An antibody Fv against the regulator HspR

The target is HspR, a putative transcriptional regulator of a chaperone locus in Actinomycetes. The binder is an antibody Fv.

Target sequence: MSPSDVDPAQGVYGISVAADLVGMDPQSLRAYERRGLLDPARTGGGTRRYSSDDLARLQRIGHLLAAGLNLAGIARVLELETENARLRAALELTQAADVKPPPRPDRPRATD

Starting design: VH: QITLKESGPTLVKPTQTLTLTCTFSGFSLTPPNLMISWIRQPPGKALEWLASIDGNDVELYNPSLKSRLTVTKDTSKNQVVLTMTNMDPVDTATYYCARSETGYFDYWGQGTLVTVSS VL: DIQMTQSPSSLSTSVGDRVTITCRASQDIDKELAWYQQKPGKAPKLLIYDATSLQSGVASRFSGSGSGTDFTFTISSLQPEDVATYFCQQYDSNPITFGQGTKLEIK

The site on HspR includes an N-terminal loop bearing Pro3, Val6, Val12 and Tyr13, a helical surface running from Ile15 to Arg30, and a strand carrying Thr47, Arg48 and Arg49. It thus offers both nonpolar patches and positive charges.

Binder residues carry the prefix H: for the heavy chain or L: for the light chain, and unprefixed residues belong to the target. Numbering is sequential along each chain and follows no antibody convention. All complexes described here are computed models, and all outcomes are predictions rather than measurements. Each variant is made from, and compared with, the best design so far, called the reference.

(1) L:N94L replaces an asparagine in CDR-L3 that lies against Asp20 and forms a hydrogen bond with it. The mutation is expected to enhance affinity. The leucine gives up the hydrogen bond but touches both Ser16 and Asp20, while elsewhere H:Asn56 loses contact with Pro3 and L:Ser93 with Pro26. A hydrogen bond formed in competition with water is often worth little, so covering more of the helix with a nonpolar group may be the better trade. This variant becomes the reference.

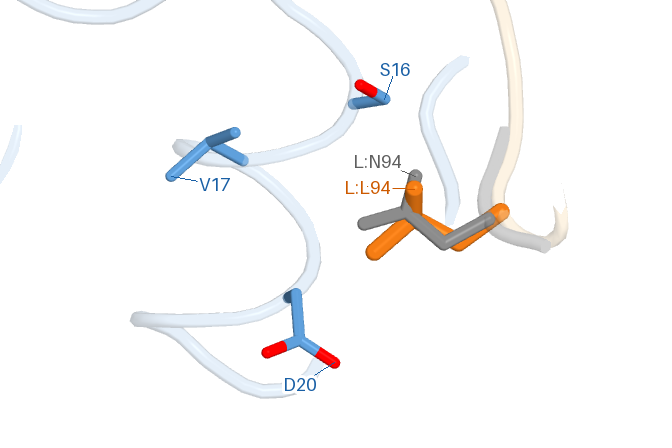
L:N94L with Ser16, Val17 and Asp20, showing the old side chain in gray, the new one in orange and target residues in blue. In every panel, a dashed line is a polar contact in that particular model; the description keeps to bonds found in a majority of the models.

(2) H:V58S, L:S53L and L:Y91V are made together. H:Val58 in CDR-H2 rests on Leu21, L:Ser53 in CDR-L2 grazes Gly45, and L:Tyr91 in CDR-L3 lightly touches Ile15, Ser16 and Thr47. The combination is expected to reduce affinity greatly, and the reference stands. The variant cannot be placed reliably on the target, so its contacts are unknown. Lost nonpolar contact at Leu21 or a cavity left by the tyrosine ring could contribute, but no single mutation can be blamed.

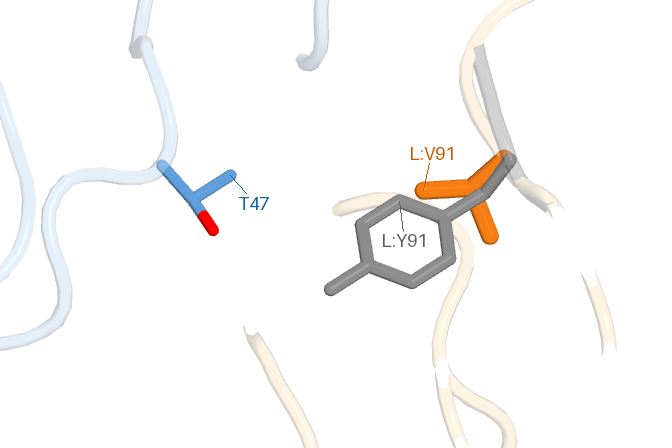
L:Y91V beside target Thr47.

(3) L:I96W puts a large aromatic side chain in place of a CDR-L3 isoleucine that has no consistent partner on the target. Enhanced affinity is expected, and the mutation is carried forward. The tryptophan forms a hydrogen bond with Ser16 and lies against Ser16 and Val17, although H:Thr102 loses a contact with Arg49. The indole probably spans a gap that isoleucine cannot, bringing both a broad surface and a hydrogen bond donor to the helix.

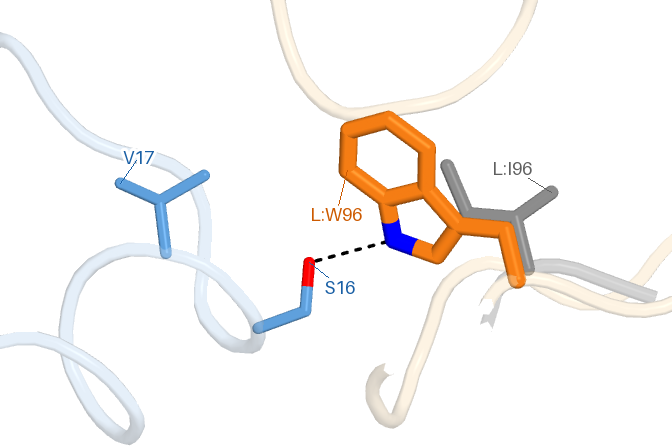
L:I96W with target Ser16 and Val17.

(4) H:N33D, H:D54L and H:T102V alter all three heavy-chain CDRs. In the reference, H:Asn33 contacts Val12, H:Asp54 only brushes Tyr13, and H:Thr102 sits against Gly14 and Thr47. Together the mutations are expected to enhance affinity, and all three enter the reference. H:Asp33 stays on Val12 and adds a salt bridge to Arg49, H:Leu54 settles against Tyr13, and H:Val102 reaches Arg49 as well as Gly14 and Thr47. Both charge pairing and added nonpolar contact are plausible causes, and this variant does not separate them.

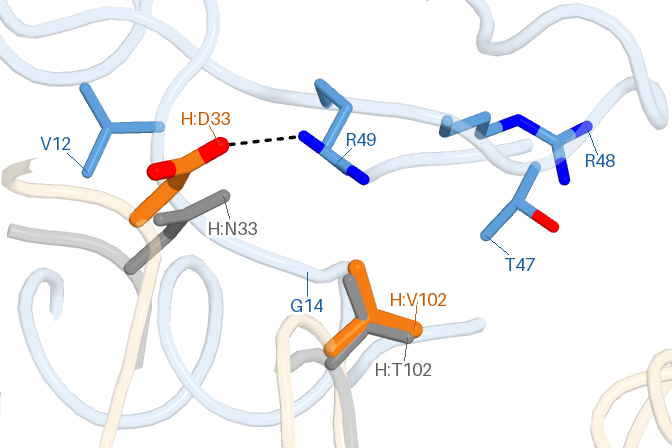
H:T102V and H:N33D with target Val12, Gly14, Thr47, Arg48 and Arg49.

(5) H:V102T is combined with L:D28N and L:D92L. H:Val102 touches Gly14, Thr47 and Arg49; L:Asp28 in CDR-L1 skims Gln27 and Arg30; and L:Asp92 in CDR-L3 rests on Pro26 and forms a salt bridge with Arg30. The set is expected to reduce affinity and is not kept. H:Thr102 retains only Arg49, L:Asn28 makes a backbone hydrogen bond with Gln27, and L:Leu92 meets Ile15 and Pro26 but cannot pair with Arg30. Nearby, L:Asp30 switches its salt bridge from Arg48 to Arg30 and L:Glu32 leaves Ile15, while H:Val58 gains contact with Leu21. The disturbed charge network or the poorer fit at H:102 may account for the loss.

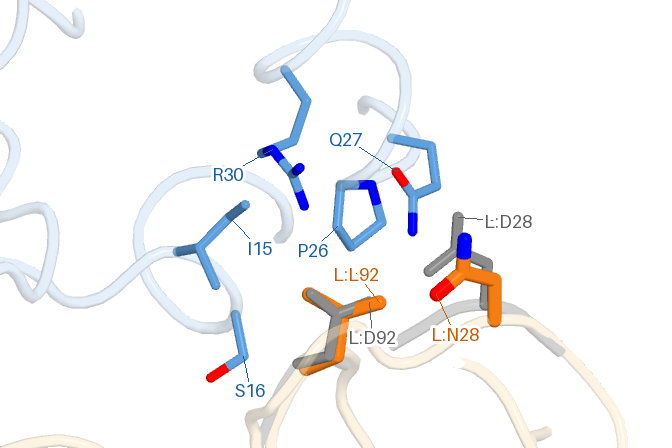
L:D92L and L:D28N with target Ile15, Ser16, Pro26, Gln27 and Arg30.

(6) H:N56D turns an amide into a carboxylate in CDR-H2, where the asparagine now touches Pro3 and forms a hydrogen bond with Tyr13. A large reduction in affinity is expected, so the asparagine stays. The aspartate still bonds to Tyr13 and lies against it, but the Pro3 contact disappears and H:Asp33 loses Val12. These shifts seem modest for so large an effect. A likely further cost is that of stripping water from a charged group beside a largely nonpolar patch.

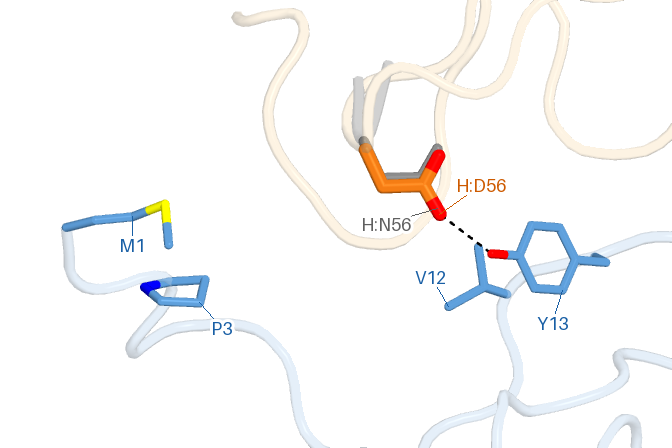
H:N56D with target Met1, Pro3, Val12 and Tyr13.

(7) L:D28E lengthens the acidic CDR-L1 side chain that lies just within reach of Gln27 and Arg30. Affinity is expected to stay about the same, and the reference is retained. The glutamate makes fuller contact with Gln27 but gains no salt bridge. This position probably lies at the wet rim of the interface, where a little extra contact counts for little.

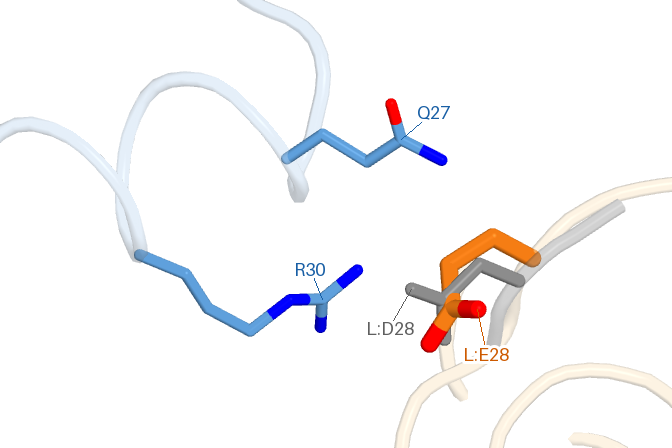
L:D28E near target Gln27 and Arg30.

(8) H:T30I exchanges a CDR-H1 threonine, in marginal contact with Met1, for isoleucine. No appreciable change in affinity is expected, and the mutation is set aside. The isoleucine finds no lasting partner, so its added nonpolar surface presumably goes unused.

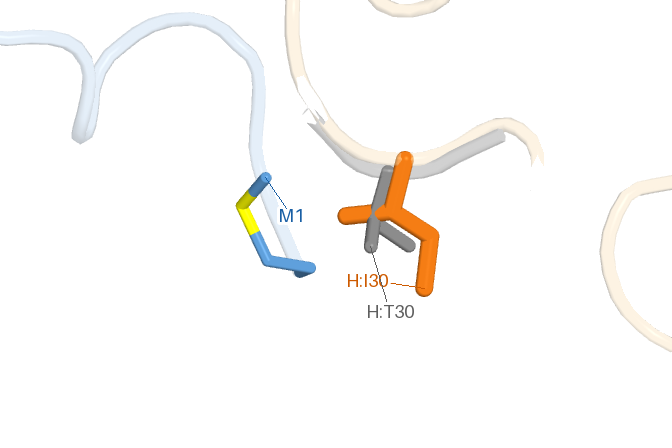
H:T30I near target Met1.

(9) L:S53T adds a methyl group to a CDR-L2 serine that has no persistent target contact in the current reference. Predicted affinity is essentially unchanged, and the serine remains. Threonine likewise fails to engage HspR, as fits a conservative change outside the working interface.

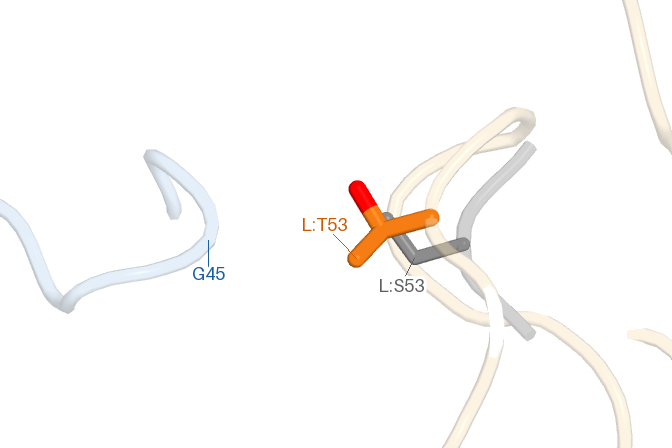
L:S53T shown with target Gly45.

(10) H:L60Y replaces the CDR-H2 leucine that sits against Val17. The mutation is expected to reduce affinity and is not adopted. The tyrosine keeps Val17 and adds contact and a hydrogen bond with Asp20, while L:Asp92 and L:Ser93 gain backbone hydrogen bonds with Ser16. However, H:Leu54 parts from Tyr13, L:Leu94 from Asp20, and L:Trp96 from Val17. The larger ring appears to unsettle the fit of both chains, at a cost that the new hydrogen bonds do not repay.

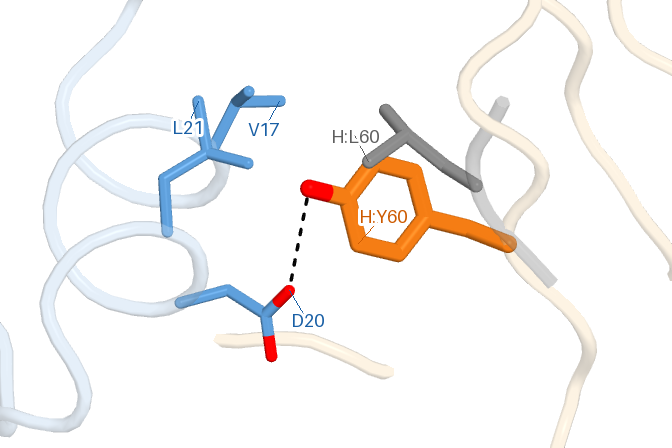
H:L60Y with target Val17, Asp20 and Leu21.

(11) H:E101I removes the charge of a CDR-H3 glutamate that lies along Arg49 and forms a salt bridge with it. The mutation is expected to leave affinity much as it is, so the reference holds. Isoleucine scarcely reaches Arg49. The salt bridge apparently yields little net benefit, perhaps because its attraction only offsets the cost of desolvation, or because H:Asp33 also pairs with this arginine.

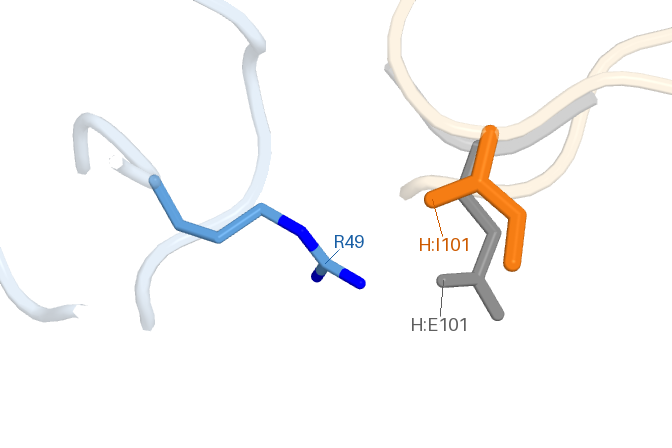
H:E101I beside target Arg49.

(12) H:N56L substitutes a nonpolar side chain for the asparagine that touches Pro3 and bonds to Tyr13. Expected affinity is about level with the reference, which is kept. The leucine contacts Met1, Pro3, Val12 and Tyr13, and the neighboring H:Asp57 now touches Met1 and forms hydrogen bonds with its backbone. These gains may simply balance the lost bond to Tyr13. Since leucine is tolerated here and aspartate is not, avoiding negative charge seems to matter more than keeping that bond.

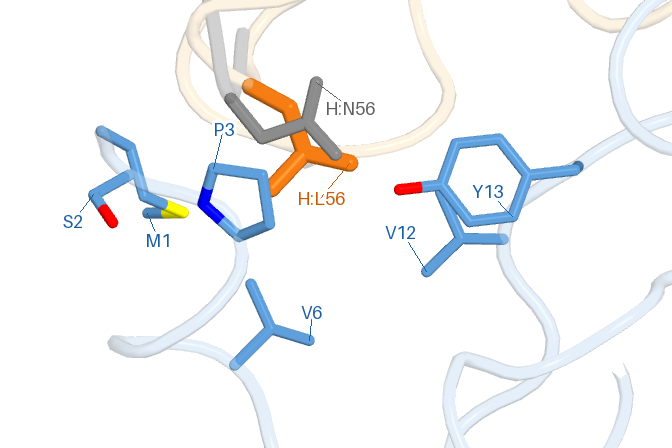
H:N56L with target Met1, Ser2, Pro3, Val6, Val12 and Tyr13.

(13) H:L54M trades the branched CDR-H2 side chain resting on Tyr13 for an unbranched one containing sulfur. This mutation is expected to enhance affinity, and it joins the reference. Methionine has the same partner, Tyr13, so the contacts alone do not explain the gain. Its flexibility and polarizable sulfur may allow a closer fit to the aromatic ring.

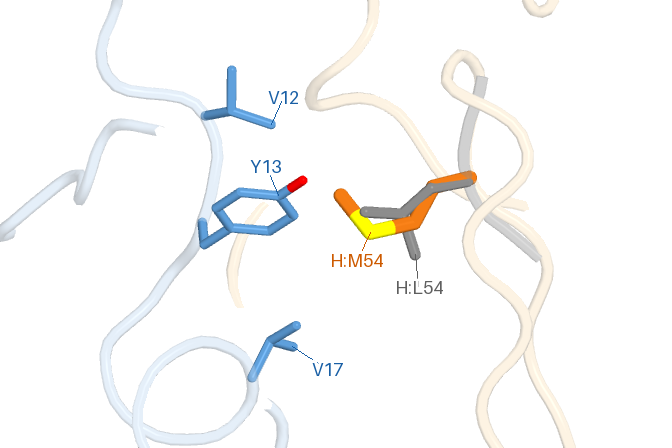
H:L54M with target Val12, Tyr13 and Val17.

(14) H:D33G removes the CDR-H1 side chain that contacts Val12 and pairs with Arg49. Little difference in affinity is expected, and the aspartate is retained. Glycine has no salt bridge and only a faint contact with Val12. The result suggests that the gain in variant 4 owes more to the changes at H:54 or H:102, although neither of those is tested alone.

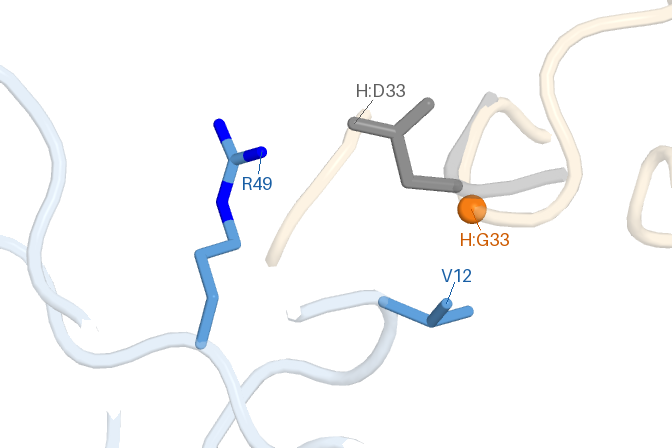
H:D33G with target Val12 and Arg49.

(15) L:D50N neutralizes a CDR-L2 aspartate that forms a hydrogen bond with Thr47. The expected effect on affinity is negligible, and the reference is unchanged. The asparagine loses that bond and merely grazes Gly45. Water may serve these polar groups about as well as they serve each other.

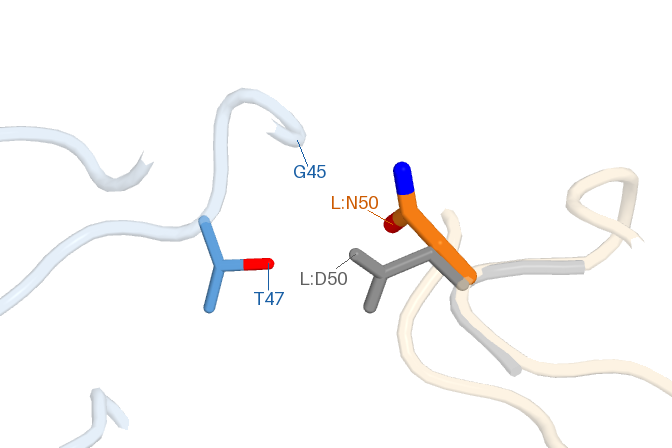
L:D50N near target Gly45 and Thr47.

(16) L:D30A shortens a CDR-L1 aspartate that lies against Arg30 and forms a salt bridge with Arg48. Affinity is expected to hold roughly steady, and the mutation is not carried forward. Alanine preserves the contact with Arg30 while giving up the charge pair, which therefore seems to contribute little on its own.

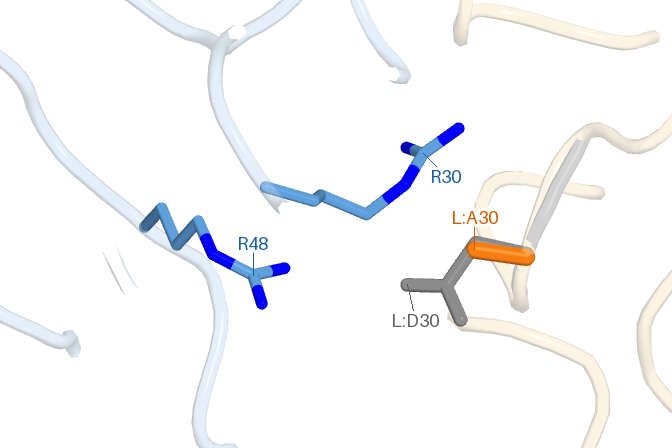
L:D30A with target Arg30 and Arg48.

The best design is variant 13. It differs from the start by L:N94L, L:I96W, H:N33D, H:D54M and H:T102V, which together are expected to enhance affinity greatly, and its interface is modelled with confidence.

Final design: VH: QITLKESGPTLVKPTQTLTLTCTFSGFSLTPPDLMISWIRQPPGKALEWLASIMGNDVELYNPSLKSRLTVTKDTSKNQVVLTMTNMDPVDTATYYCARSEVGYFDYWGQGTLVTVSS VL: DIQMTQSPSSLSTSVGDRVTITCRASQDIDKELAWYQQKPGKAPKLLIYDATSLQSGVASRFSGSGSGTDFTFTISSLQPEDVATYFCQQYDSLPWTFGQGTKLEIK

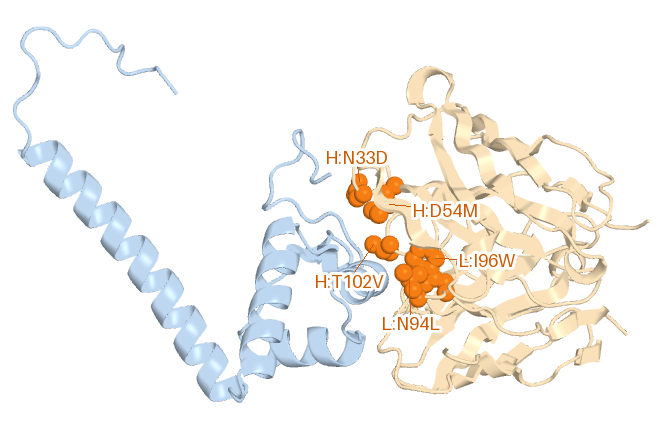
The whole final complex, with HspR in pale blue, the Fv in pale orange and the side chains that differ from the start as orange spheres.

The predictions favor a binder that fits nonpolar side chains closely against the stretch of HspR from Tyr13 to Asp20. The clearest preferences are for leucine at L:94 over Ser16 and Asp20, tryptophan at L:96 against Ser16 and Val17, and methionine at H:54 on Tyr13. Leucine suits H:60 better than tyrosine, and H:56 accepts either asparagine or leucine, both uncharged. Valine at H:102 against the strand, aspartate at L:92 opposite Arg30, and the original H:Val58 and L:Tyr91 also appear worth keeping, although that evidence comes only from combined mutations.

The salt bridges of H:Asp33, H:Glu101 and L:Asp30 and the hydrogen bond of L:Asp50 can each be lost with little predicted effect, but their joint removal is untested. The single changes at the peripheral positions H:30, L:28 and L:53 bring no predicted benefit. The models argue most clearly against a negative charge at H:56, and against bulk at H:60 that gains hydrogen bonds at the expense of the surrounding nonpolar fit.